# Design review: a minibinder against methionine–tRNA ligase

An exposed protein strand poses a mixed chemical problem. Its backbone offers hydrogen bonds only to a partner in the proper register, while its side chains place charged and nonpolar groups close together. The site reviewed here, on methionine–tRNA ligase, combined such a strand with a short helix and a loop, both rich in acidic residues. The binder was a 64-residue miniprotein.

Target sequence, possibly a single domain of the enzyme: MENIKFSEWQKLDLKTGKILSVENIEGADKLYKILVDIGKEKRTLAAGLKPYYKPEELIGKSCVVFTNLEPRKIRGIESQGMILAAVSEDESNVRLLQPDEDIELGSNIK

Starting binder sequence: SRVEREAREFRDRMAAELRAKGVEVVSAEIGPPRRNRRGRIYKNVHIRAKSGTEYWFRWEEPPQ

The predicted pose of the binder on its target:
Amino acid sequence: MENIKFSEWQKLDLKTGKILSVENIEGADKLYKILVDIGKEKRTLAAGLKPYYKPEELIGKSCVVFTNLEPRKIRGIESQGMILAAVSEDESNVRLLQPDEDIELGSNIK
Amino acid sequence: SRVEREAREFRDRMAAELRAKGVEVVSAEIGPPRRNRRGRIYKNVHIRAKSGTEYWFRWEEPPQ
């Protein structure tokens, strides 16, 4: 396993967020279209959370967003970042990372 | 009640926003009341389009 420099870690822009809405994507078995509030702006993301969460469990939920990931088009959606999640070794379980208590939206992860 | 009225207004506003984007809304339903970690009431809103697309939003009572 190769170590990375602290300066490389510092390039990542990670912020706290809250899920505002969830939309199913027709024909997508694993993806939701998710709107996330990161404080001073809102981001649209395509996220592979459908097998692990009902939409009702996601809306209102706190999360951590990787905001300076290169945008990708997925199923016609421009996904502007990534919601961070812990994934079990066999990938049978996925749980979102979130602050342990409420904190201002858009707070930096350091 | 105030909670019921505000949740209906929120639902209608979300449906109107979708219609303004060209979505043909065929249903808009308000779920049962629930409480968040701070004890405030929230209700999930589920909107269904003719296309088969489904949208979920959360109305949450204001703080205080």

Every structure and every effect on binding described here was computed, and none was measured.

In the starting model, the binder's fourth strand paired with the target, with backbone hydrogen bonds from Glu54 to target Asn24 and from Trp56 to target Val22. Binder Asn44, Trp56 and Arg58 gathered around target Ile59, while Arg37 and Arg38, in a binder loop, formed salt bridges with target Asp102. A script chose the mutations, and each mutant was built on and compared with the running best, initially the starting design.

## The surface around target Ile59

For predicted binding to the target, Asn44Met/Tyr55Phe/Arg58Asp was harmful. Asn44, on the binder's third strand, had rested against target Ile59, and Tyr55 against target Glu23, while Arg58 had hydrogen-bonded to the backbone of target Glu56 and Ile59. The mutant could not be placed reliably and was dropped. An aspartate near an acidic helix may have been unfavorable, but the three mutations could not be separated.

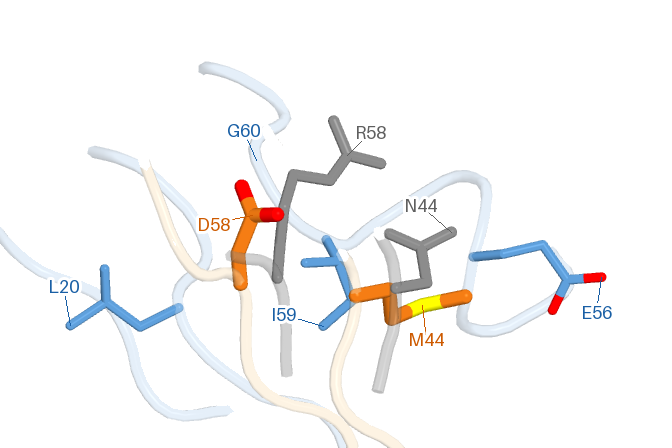
Binder Arg58Asp and Asn44Met near target Leu20, Glu56, Ile59 and Gly60, with old side chains gray, new ones orange and target residues blue. Throughout, dashed lines are the polar contacts of just the one model drawn; the text counts only contacts that most of the models share.

With Asn44Tyr alone in place, predicted binding fell. A small amide touching target Ile59 became a bulky phenol, and no dependable pose emerged to show why the exchange failed in this background. The starting design remained the running best.

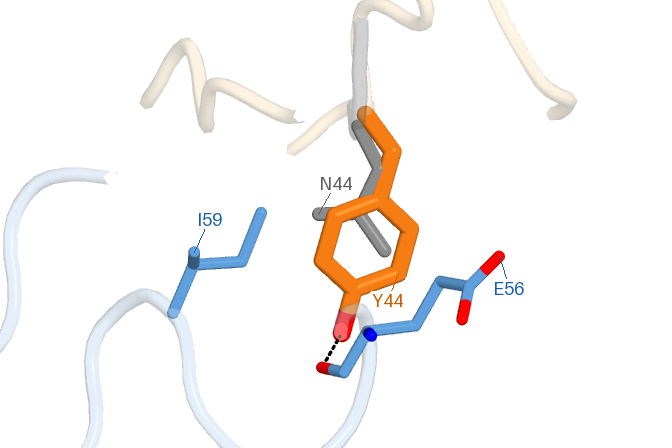
Binder Asn44Tyr beside target Glu56 and Ile59.

Arg58Tyr greatly stabilized the modelled complex and was carried forward. This fourth-strand position gave up the arginine's hydrogen bonds but still lay against target Ile59 and Gly60, and it now also met Lys18 and Leu20, pairing its backbone with that of Leu20. Elsewhere, binder Trp56 gained a hydrogen bond to target Glu56, and binder Glu60 a salt bridge to target Lys18. The flat ring probably suited the nonpolar surface here and helped the strand pairing extend.

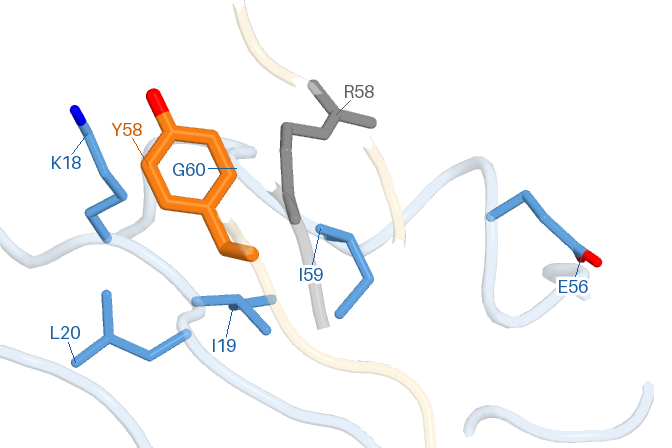
Binder Arg58Tyr among target Lys18, Ile19, Leu20, Glu56, Ile59 and Gly60.

## The ends of the paired strand and the acidic loop

Predicted binding by the Glu54Tyr mutant trailed far behind that of the running best. Binder Glu54 had paired with target Asn24 through backbone atoms, which tyrosine also has, yet the mutant found no convincing placement. The contacts did not explain so large a loss.

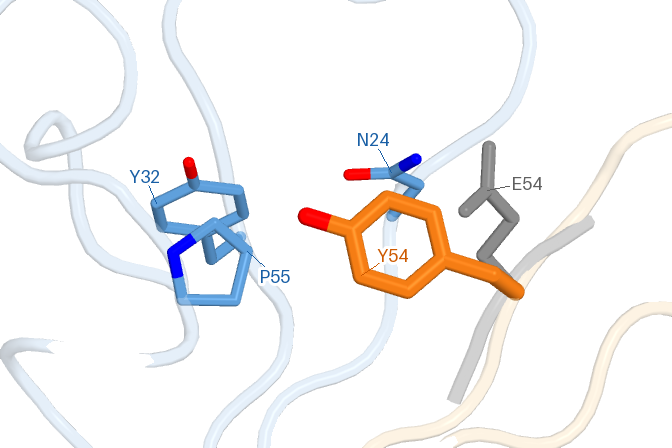
Binder Glu54Tyr, laid onto the earlier design's pose, with target Asn24, Tyr32 and Pro55.

Carrying Arg37Thr/Asn44Arg/Glu54Ala, the binder was severely impaired in computed binding. Its Arg37 had reached the backbone of target Pro99 and the carboxylate of Asp102, a role for which a short, neutral threonine seemed poorly suited. However, the residues facing target Ile59 and Asn24 changed too, and with the pose uncertain, no single mutation could be blamed.

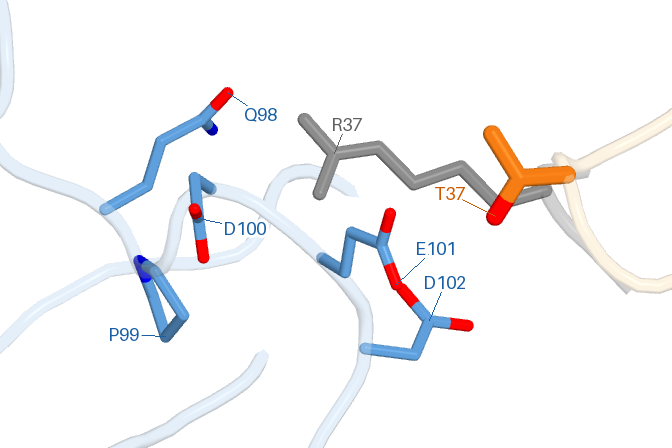
Binder Arg37Thr, laid onto the earlier design's pose, beside target Gln98 through Asp102.

Tyr58Phe was harmful to predicted binding, so tyrosine stayed. Phenylalanine preserved the packing against target Lys18, Leu20, Ile59 and Gly60, along with the backbone bond to Leu20. Farther away, binder Arg37 lost its salt bridge to target Asp102, and target Asn24 lost contact with binder Trp56 while gaining a backbone hydrogen bond with binder Glu54. The hydroxyl apparently mattered, although no contact of its own showed why.

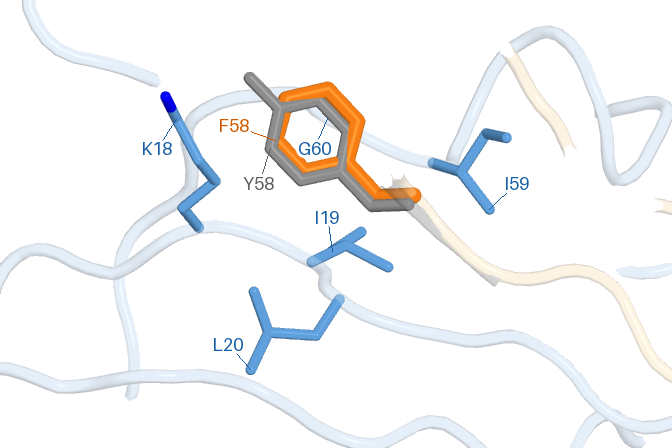
Binder Tyr58Phe with target Lys18, Ile19, Leu20, Ile59 and Gly60.

With Arg37Asn in place, predicted binding stayed about level, and the mutation was not kept. The asparagine only grazed target Asp102, giving up both the salt bridge and the bond to target Pro99, while the contacts at target Asn24 shifted as in the previous mutant. Solvent-exposed salt bridges often contribute little, and binder Arg38 may have supplied enough positive charge for this loop.

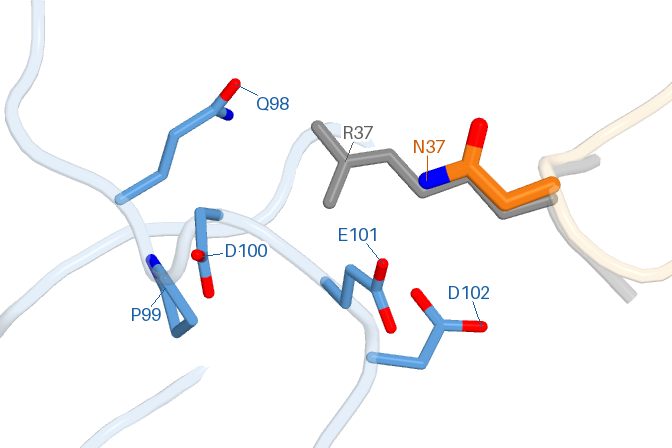
Binder Arg37Asn beside target Gln98, Pro99, Asp100, Glu101 and Asp102.

## Side chains along the shared sheet

Trp56Ile strongly destabilized the modelled complex. Besides pairing with target Val22, the binder's tryptophan had spread across target Val22, Asn24, Pro55, Glu56 and Ile59 and hydrogen-bonded to Glu56. The mutant had no reliable pose. Isoleucine lacks both the breadth and the NH group of an indole, which suggested that hydrophobicity alone was insufficient.

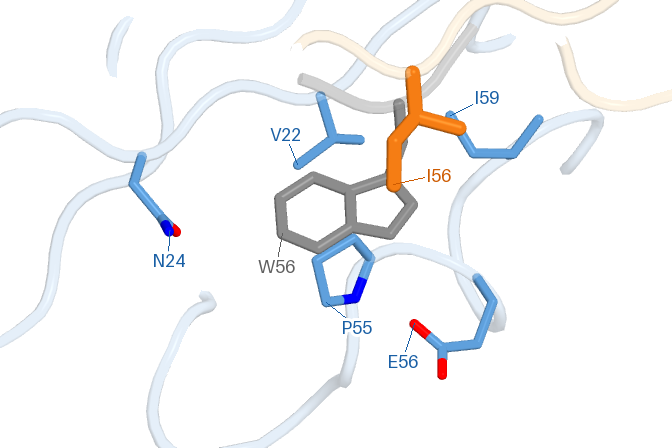
Binder Trp56Ile facing target Val22, Asn24, Pro55, Glu56 and Ile59.

Computed binding by the Glu60Lys mutant fell far short of that of the running best. The fourth-strand glutamate had formed a salt bridge with target Lys18, whereas the lysine made no lasting contact. Reversing the charge probably turned an attraction into a repulsion at this end of the pairing.

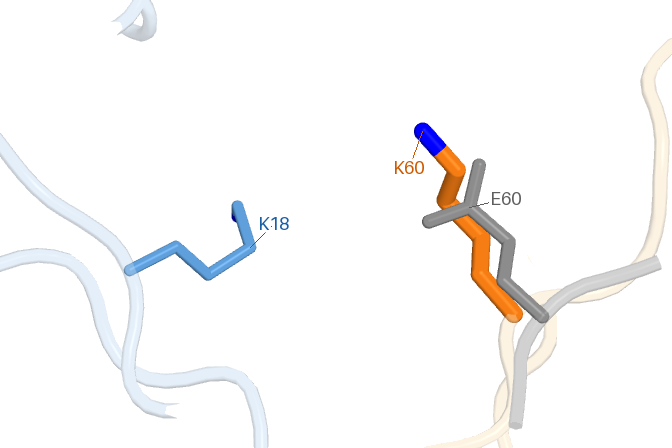
Binder Glu60Lys opposite target Lys18.

Carrying Phe57Asp, the binder was predicted to be greatly impaired in binding. Its phenylalanine had lain against target Ser21, and the mutant could not be positioned with confidence. Aspartate removed the ring and is a poor strand former, so it may have weakened the strand between binder Trp56 and Tyr58.

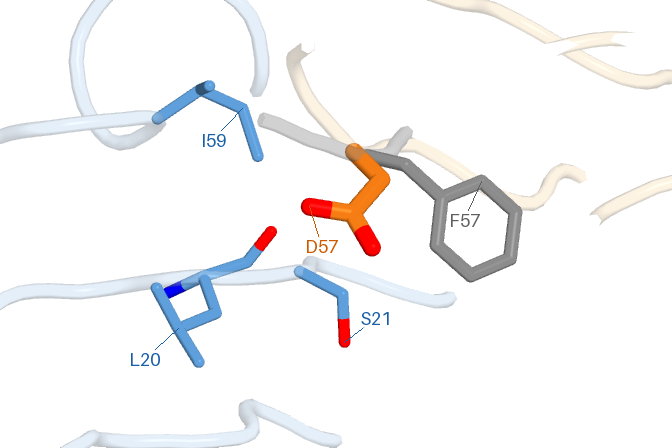
Binder Phe57Asp, laid onto the earlier design's pose, with target Leu20, Ser21 and Ile59.

For expected binding to the target, Asn44Asp was very harmful. The amide against target Ile59 became a carboxylate of almost the same size, and no trustworthy pose remained. Charge was therefore the likely cause, through the cost of shedding water beside Ile59 or repulsion from nearby target Glu56.

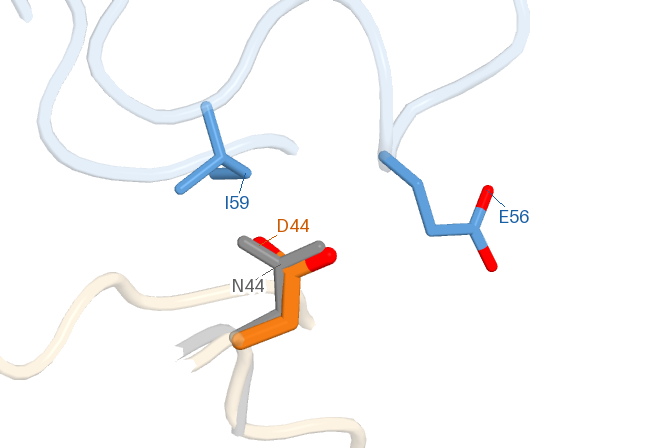
Binder Asn44Asp, laid onto the earlier design's pose, near target Glu56 and Ile59.

With Trp56His in place, predicted binding fell steeply. Histidine retained an aromatic ring and a possible hydrogen-bond donor, but the binder's placement became uncertain. Together with the isoleucine result, this suggested that spanning target Val22, Pro55 and Ile59 took the larger ring system.

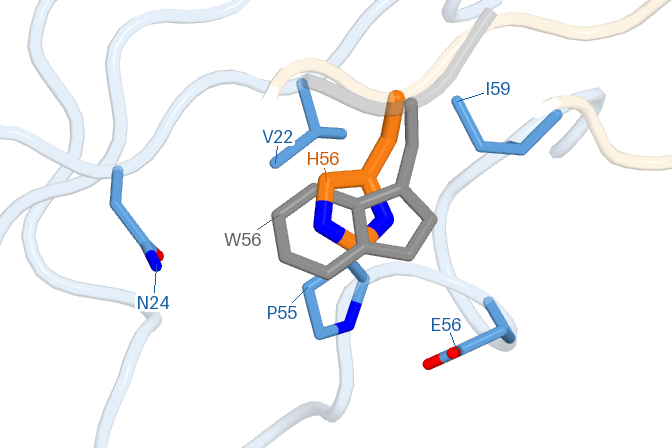
Binder Trp56His, laid onto the earlier design's pose, facing target Val22, Asn24, Pro55, Glu56 and Ile59.

Tyr55Glu destabilized the computed complex. Like the tyrosine, the glutamate lay against target Glu23, but it brought two negative charges together, and binder Trp56 lost its packing against target Val22. Repulsion plausibly disturbed the neighboring part of the strand.

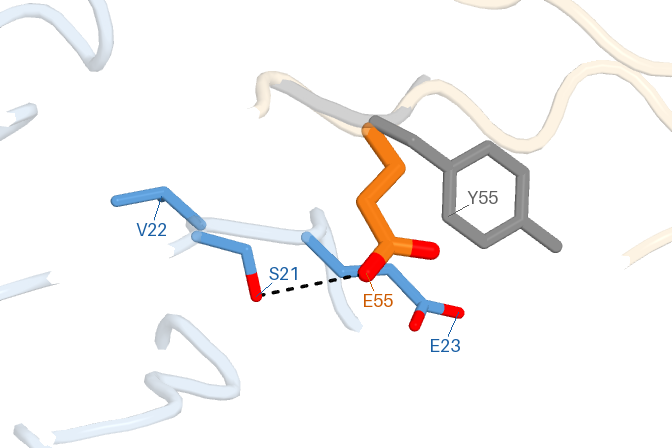
Binder Tyr55Glu alongside target Ser21, Val22 and Glu23.

Predicted binding by the Asn44Glu/Ser51His/Tyr58Arg mutant trailed that of the running best by a wide margin. Ser51, in a binder loop, had only brushed target Glu26, while the other mutations put an acid beside target Ile59 and removed the ring that covered target Leu20. No clear pose was found. Earlier mutants made binder positions 44 and 58 the likelier causes, though their shares were unknown.

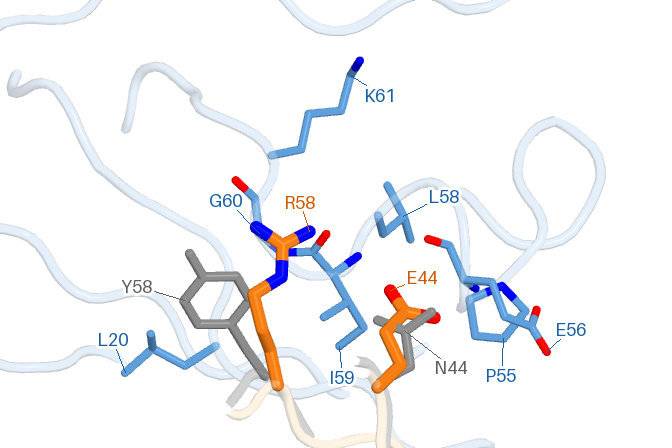
Binder Tyr58Arg and Asn44Glu, laid onto the earlier design's pose, with target residues including Leu20, Glu56, Ile59 and Gly60.

Carrying Arg37Gln/Trp56Lys/Glu60Trp, the binder was heavily impaired in modelled binding. It lost the indole over target Val22 and Ile59, as well as charged partners for target Asp102 and Lys18, and it settled into no credible pose. The single mutants pointed toward binder positions 56 and 60 more than 37. The running best still carried only Arg58Tyr.

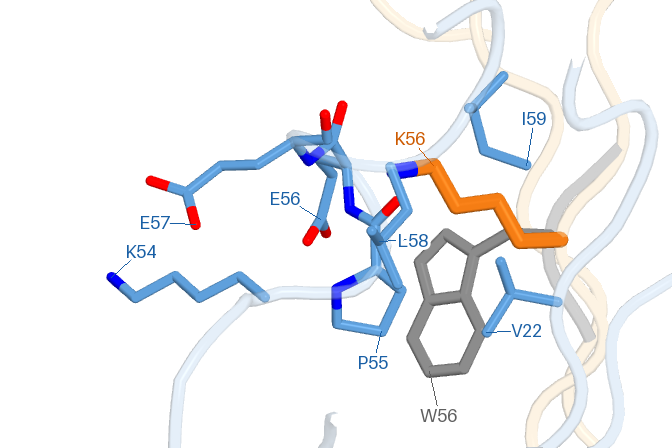
Binder Trp56Lys, laid onto the earlier design's pose, with target Val22 and Lys54 through Ile59.

## The binder's helix and the sheet facing target Glu56

Ala7Leu was beneficial for predicted binding and was carried forward. Neither residue at this position in the binder's first helix made a persistent target contact, and the only gain was a backbone hydrogen bond between binder Glu54 and target Asn24. Leucine may have improved the binder's internal packing, but the contacts did not establish that.

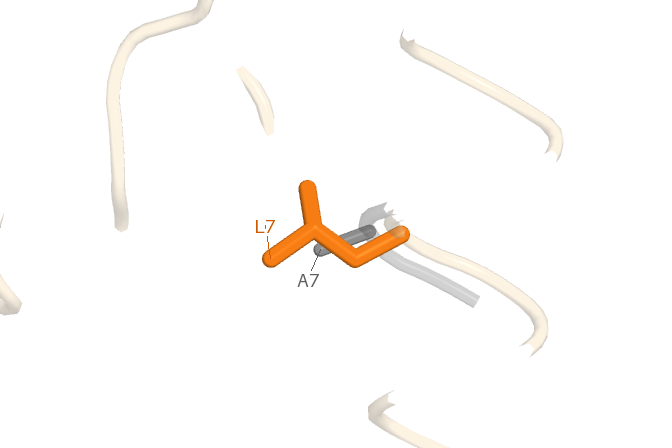
Binder Ala7Leu, with no target residue close enough to be drawn.

With Asn44His/Trp56Val/Phe57Arg in place, computed binding fell sharply. The replaced side chains had together covered target Ser21, Val22, Pro55, Glu56 and Ile59, and the mutant had no well-defined position. The result agreed with every earlier loss of binder Trp56, without isolating the valine's effect.

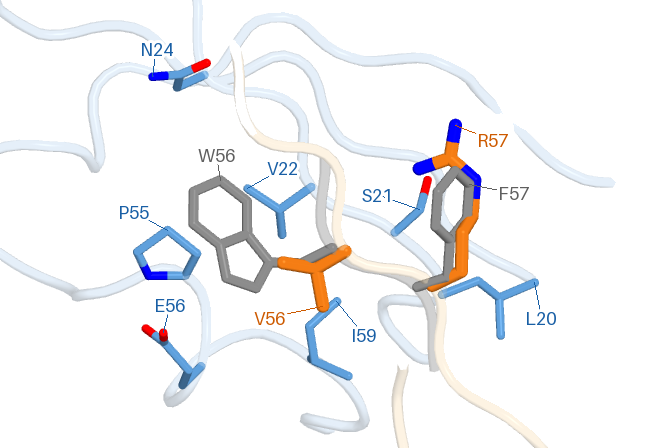
Binder Trp56Val and Phe57Arg, laid onto the earlier design's pose, with target residues including Ser21, Val22, Pro55 and Ile59.

Met14Lys/Lys43Tyr/Asn44Tyr stabilized the predicted complex and was kept. Binder positions 14, in the helix, and 43, in the third strand, had no sustained target contact before or after. Tyr44 lay against target Glu56 as well as Ile59, and binder Arg34 gained a hydrogen bond to the backbone of target Glu56. Hydrogen bonds from binder Arg37 to target Ser62 and from binder Glu54 to target Asn24 were lost, although the strand pairing at Asn24 remained. Because Asn44Tyr alone had hurt the starting design, its effect may have depended on its companions or on the mutations already kept, and none of the three could be credited alone.

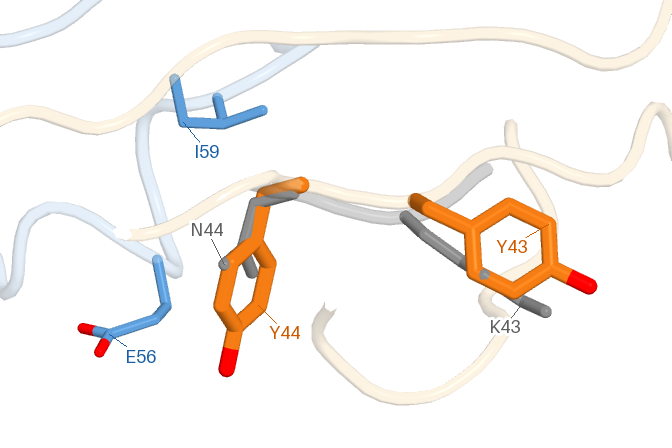
Binder Asn44Tyr and Lys43Tyr with target Glu56 and Ile59.

## The whole interface

The best design overall carried Ala7Leu/Met14Lys/Lys43Tyr/Asn44Tyr/Arg58Tyr. It was predicted to bind far better than the starting design, with a confidently modelled interface.

Final binder sequence: SRVERELREFRDRKAAELRAKGVEVVSAEIGPPRRNRRGRIYYYVHIRAKSGTEYWFYWEEPPQ

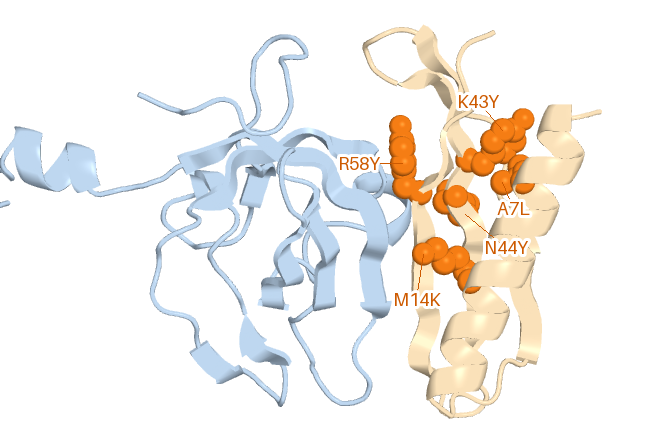
The final complex, with the target pale blue, the binder pale orange and side chains that differ from the start shown as orange spheres.

The predictions favored a binder strand that paired through positions 54, 56 and 58 with target Asn24, Val22 and Leu20. Large aromatic side chains carried the center of the interface: tryptophan at 56 across target Val22, Pro55 and Ile59, and tyrosine at 58, in preference to phenylalanine or arginine, against target Lys18 and Leu20. They also favored keeping binder Glu54, the rings at 55 and 57, and an acid at 60 opposite target Lys18.

Around that center, binder arginines met the target's acidic loop, although Arg37 could become asparagine at little predicted cost. Leucine at binder position 7 helped from outside the interface, and tyrosine at 44 was favored only in combination with other mutations. The changes to avoid, by these predictions, were smaller side chains at binder position 56, tyrosine at 54, a positive charge at 60, and acids at 44, 55 or 57.